# Tuning a minibinder against a Bradyrhizobium regulator

The target is a helix-turn-helix transcriptional regulator from Bradyrhizobium, possibly just one of its domains.

Target sequence: MCFPQSVVSLSVAGRDEYLNKLLQQYVAEALERKPLKRLTVRSKVEDILSKSLPHGKLKATEVARQLGISSRTFSRKLSEEKITFDEILDQLRATLAKRYLRDERLRISTIAWLLGYGGVSSLTHAFRRWTGVTPRKFRALKAPELAGPAP

Starting binder: SVTLRQVLEVLLAKAERFERRVREIMRRGEATPAVMRELRAELADVKSKYYLLMGGWEEETPISKDKEEMRKSFELLERIYKIMKRIAKILA

Every structure and outcome here is a computed prediction, untested by experiment.

## Candidate 1

After p.Leu52Gln/p.Leu53Phe/p.Glu58Pro, the binder is predicted to lose affinity relative to the starting design. Neither has a reliable pose, so contacts cannot explain the loss. All three substitutions lie in binder helix 2, which proline could distort. The starting design remains the running best.

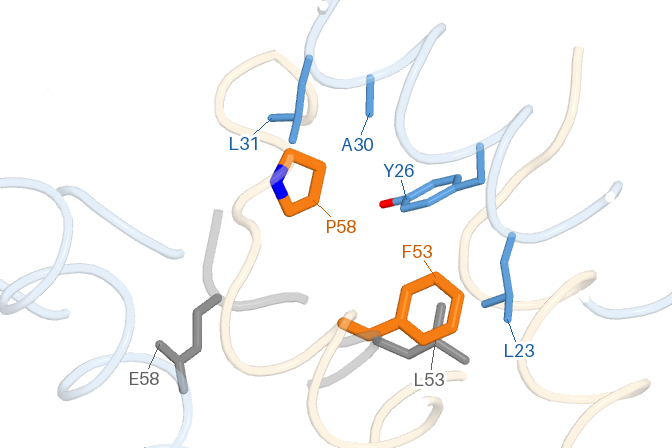
p.Glu58Pro and p.Leu53Phe near target Leu23, Tyr26, Ala30 and Leu31, with the old binder laid onto the new pose, old side chains gray, new ones orange and target residues blue. Here and below, any dashes link polar atoms that lie close in one sampled model; the discussion ignores those that don't recur across predictions.

## Candidate 2

The modelled interface for p.Asp45Ser/p.Ala88Met is likely about as good as that of the running best. Removing a charge from helix 2 and enlarging a side chain in helix 3 leaves the pose uncertain. Neither change is kept.

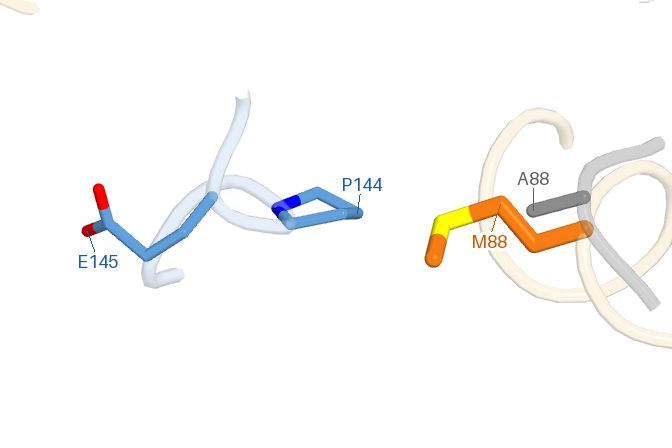
p.Ala88Met near target Pro144 and Glu145.

## Candidate 3

Probably, p.Val7Arg/p.Glu58Pro leaves the binder holding the target less tightly in the model. Again there are no dependable contacts to read. The helix 2 proline recurs, making it a suspect, but the new charge in helix 1 could also be responsible. Both are dropped.

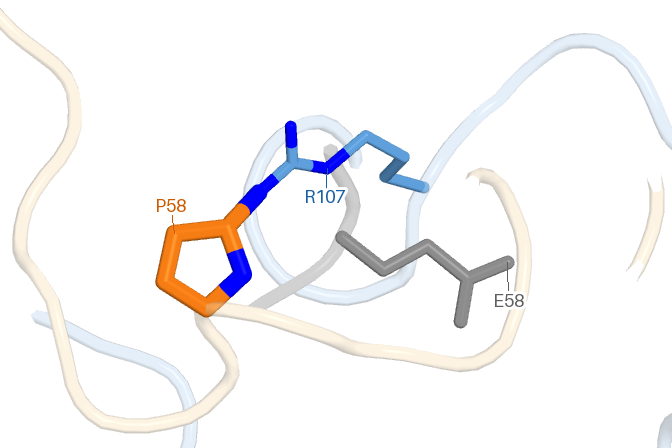
p.Glu58Pro near target Arg107, with the old binder laid onto the new pose.

## Candidate 4

Taken as a set, p.Leu11Met/p.Lys14Ser/p.Tyr51Met appears roughly neutral for predicted binding. Two flexible methionines and a small serine, spread over helices 1 and 2, do not settle the pose. The starting design stays.

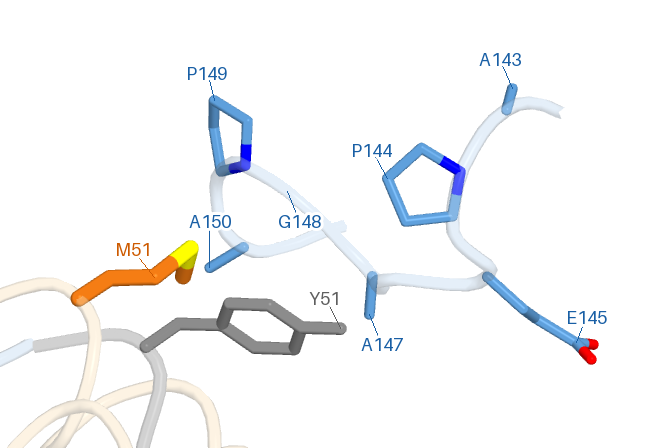
p.Tyr51Met near target Ala143, Pro144, Glu145 and neighboring tail residues.

## Candidate 5

After p.Pro62Asn, the binder is expected to gain affinity over the running best. A credible pose emerges, with the new asparagine in helix 2 hydrogen bonding to target Lys98. Asparagine offers a polar side chain and a backbone NH, both missing from proline, and either may help this segment settle. This becomes the running best.

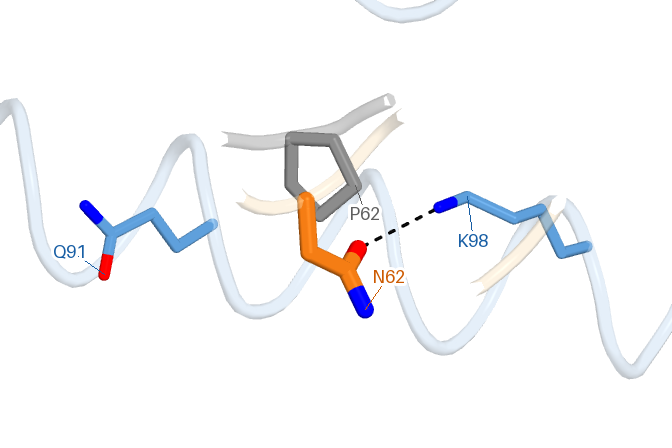
p.Pro62Asn near target Gln91 and Lys98.

## Candidate 6

The modelled interface for p.Lys67Gln/p.Met70Asn is likely far better than that of the running best. In binder helix 3, Gln67 lies against target Arg129 as the lysine did, but without a positive charge that could repel it. Met70 only grazed target Thr131, whereas Asn70 packs against it and hydrogen bonds to the backbone of target Trp130.

Binder Asn62 also gains packing on target Ala94 and hydrogen bonds to Thr95, while binder Trp57 leaves target Val133. Either substitution could drive the gain, and both are carried forward.

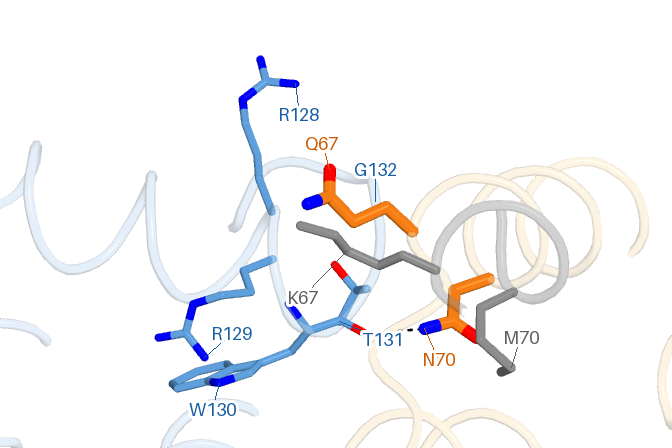
p.Lys67Gln/p.Met70Asn near target Arg128 through Gly132.

## Candidate 7

Probably, p.Lys14His leaves the modelled binder holding the target about as tightly. This helix 1 position trades a salt bridge with target Asp16 for ring packing on target Leu19, and binder Glu60 stops packing on target Tyr26. The gains and losses seem to cancel, and the running best is unchanged.

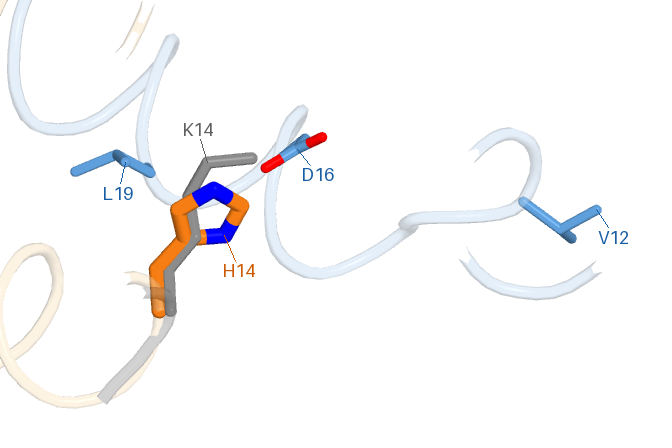
p.Lys14His near target Val12, Asp16 and Leu19.

## Candidate 8

Taken on its own, p.Glu59Gly appears to strongly disfavor predicted binding. The glutamate only brushed target Lys34, and glycine makes no lasting contact, which hardly explains so large a drop.

However, nearby binder Asn62 loses its packing on target Ala94 and Thr95 and its bond to the Thr95 backbone. Glycine may loosen the part of helix 2 that positions it. New contacts from binder Tyr51 and Trp57 do not compensate, so Glu59 stays.

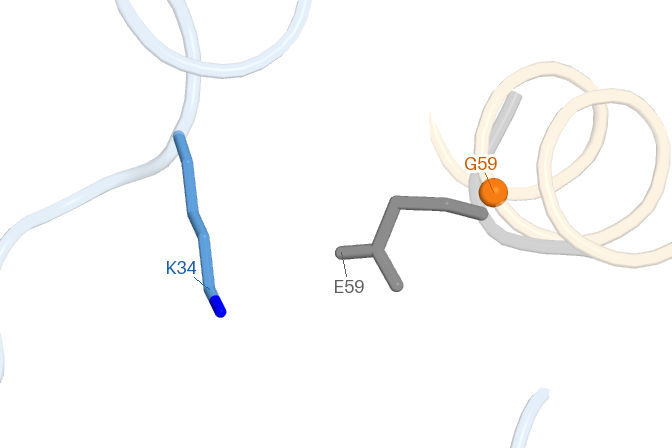
p.Glu59Gly near target Lys34.

## Candidate 9

After p.Gly56Trp/p.Gln67Asp/p.Phe74Tyr, the binder is predicted to lose a great deal of affinity. Locally, each looks reasonable. Trp56 covers target Tyr26, Val27, Ala30 and Leu31, where glycine scarcely reached Tyr26. Asp67 still rests on target Arg129. Tyr74 keeps the phenylalanine's packing and adds hydrogen bonds to the backbone of target Lys137 and Phe138.

Yet binder Lys49 and Leu53 lose their packing on target Leu23 and Tyr26, although binder Leu52 reaches Leu23. The bulky tryptophan may wedge helix 2 away, but no substitution is isolated. All are dropped.

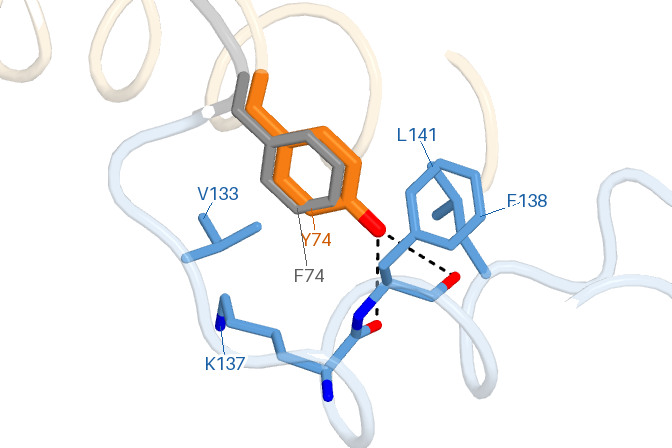
p.Phe74Tyr near target Val133, Lys137, Phe138 and Leu141.

## Candidate 10

The modelled interface for p.Arg21Phe/p.Met84Leu is likely far worse than that of the running best. Position 21 in helix 1 has no stable target contact either way, while Leu84 in helix 3 newly touches target Leu146. Elsewhere, binder Arg71 loses its backbone hydrogen bond to target Thr131, and binder Glu42 approaches the similarly charged target Asp16. The harm may therefore be indirect. Neither change is kept.

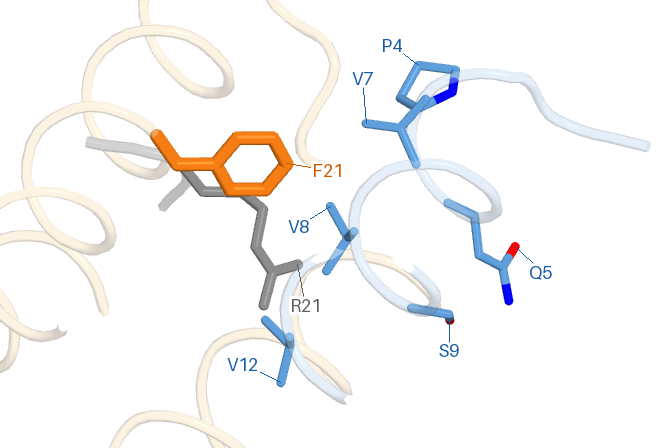
p.Arg21Phe near target Pro4, Gln5, Val7, Val8, Ser9 and Val12.

## Candidate 11

Probably, p.Tyr51Glu/p.Asn62Ser leaves the binder attached less tightly in the model. Binder Tyr51 packed on target Leu146 and bonded to the Glu145 backbone, whereas glutamate only meets target Ala143. Ser62 keeps hydrogen bonds to target Thr95 and Lys98 but loses asparagine's packing and its bond to the Thr95 backbone, perhaps because it is shorter. Either loss could matter, and both substitutions are dropped.

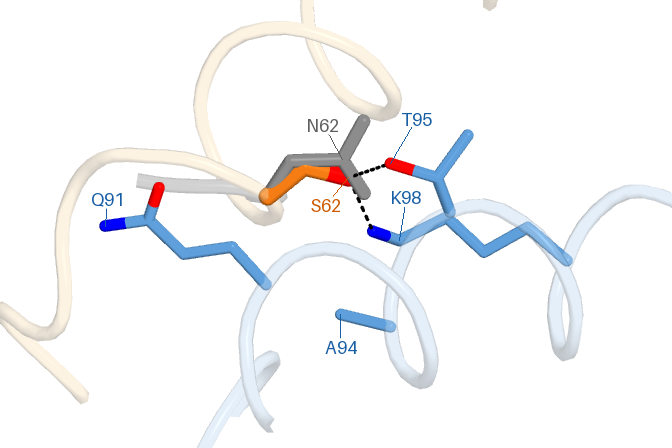
p.Asn62Ser near target Gln91, Ala94, Thr95 and Lys98.

## Candidate 12

Taken together, p.Val7Leu/p.Glu60Trp/p.Thr61Lys appears to weigh heavily against predicted binding. The pose becomes unreliable, so only the old contacts can be read. Binder Val7 nestled against target Leu22, Leu23 and Tyr26. Binder Glu60 bonded to Tyr26 and formed a salt bridge with target Arg33, and binder Thr61 bonded to target Lys98.

Leucine may crowd the first site, tryptophan cannot form the salt bridge, and lysine would face another positive charge. The running best stands.

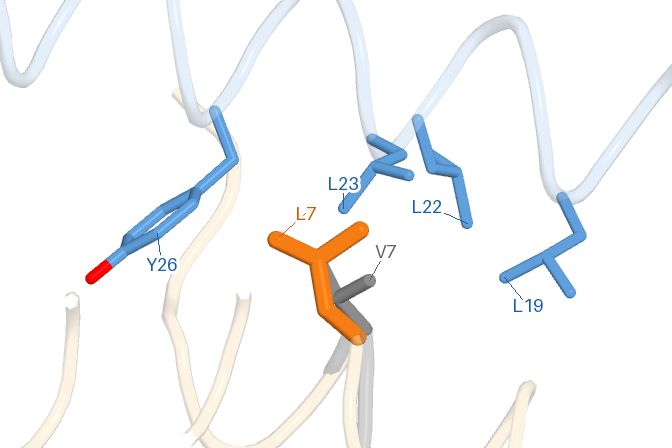
p.Val7Leu near target Leu19, Leu22, Leu23 and Tyr26, with the variant laid onto the earlier design's pose.

## Candidate 13

After p.Lys14His/p.Ser64Gly/p.Tyr81Ser, the binder is expected to show higher affinity than the running best. Replacing the salt bridge, His14 now both hydrogen bonds to target Asp16 and packs on Leu19. Gly64, in a binder loop, remains at the fringe of target Trp130, and Ser81 gives up most of the tyrosine's contact with target Leu141.

Two like-charge encounters disappear: binder Arg17 with target Arg15, and binder Lys65 with target Arg129. That relief may help. Since histidine alone was about neutral, the gain probably involves at least one of the other substitutions. All three are carried forward.

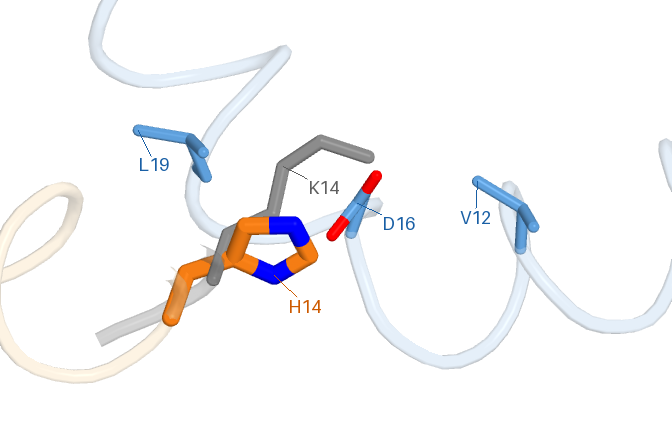
p.Lys14His near target Val12, Asp16 and Leu19.

## Candidate 14

The modelled interface for p.Val7Glu/p.Asn62Asp/p.Arg71Val is likely much poorer than that of the running best. Glu7 abandons the hydrophobic target patch that valine occupied, which plausibly suits a charge badly. Asp62 forms a salt bridge with target Lys98 but loses Ala94 and Thr95. Val71 still touches target Gly132 but lacks the backbone bond to Thr131. The pose shifts, and binder Val2 lets go of target Leu22, Gln25 and Glu29. None is kept.

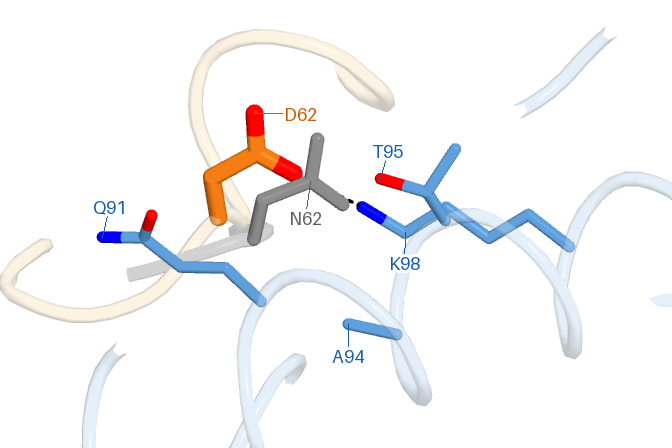
p.Asn62Asp near target Gln91, Ala94, Thr95 and Lys98.

## Candidate 15

Probably, p.Arg21Leu/p.Tyr50Asn/p.Arg71Trp leaves the modelled binder holding the target far less tightly. Leu21 gains packing on target Leu10, while Asn50 loses the tyrosine's faint contact with target Leu141. Trp71 stays on target Gly132 without the backbone bond to Thr131. The pose moves, and binder Glu78 leaves Leu141. Both replacements of Arg71 accompany loss of that bond, hinting that arginine helps seat helix 3, though neither is tested alone. The set is dropped.

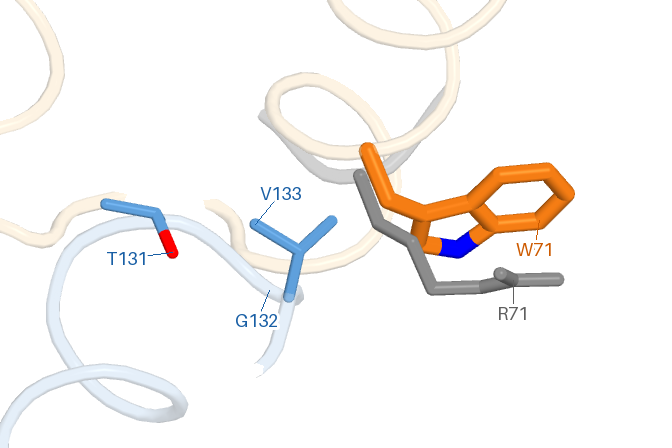
p.Arg71Trp near target Thr131, Gly132 and Val133.

## What the predictions favor

The best design is candidate 13, carrying p.Lys14His/p.Pro62Asn/p.Ser64Gly/p.Lys67Gln/p.Met70Asn/p.Tyr81Ser. It is predicted to bind far better than the starting design, with a confidently modelled interface.

Final binder: SVTLRQVLEVLLAHAERFERRVREIMRRGEATPAVMRELRAELADVKSKYYLLMGGWEEETNIGKDQEENRKSFELLERISKIMKRIAKILA

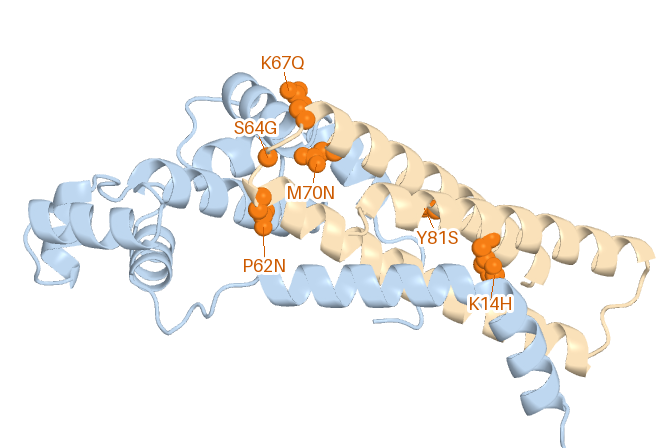
The whole final complex, with the target pale blue, the binder pale orange and side chains that differ from the start as orange spheres.

The predictions favor aliphatic side chains at binder positions 7, 10, 11, 52 and 53, covering target Leu19, Leu22, Leu23 and Tyr26, with His14 reaching Asp16 at the edge. Aromatic binder residues Trp57 and Phe74 pack around target Phe138.

Between these patches, the target appears to want well-placed polar groups: binder Asn62 for Thr95 and Lys98, Thr61 for Lys98, and Asn70 for the Trp130 backbone. Binder Arg71 bonds backbone to backbone with target Thr131, and neutral Gln67 sits by target Arg128. Acidic binder residues answer the target's positive charges, with Glu58 meeting Arg102 and Lys142, and Glu78 meeting Lys137.

The clearest thing to avoid is glycine at binder position 59. On evidence from combined substitutions, the predictions also caution against proline at 58, charge at 7, bulk at 56, and replacing Arg21, Glu60, Thr61, Asn62 or Arg71.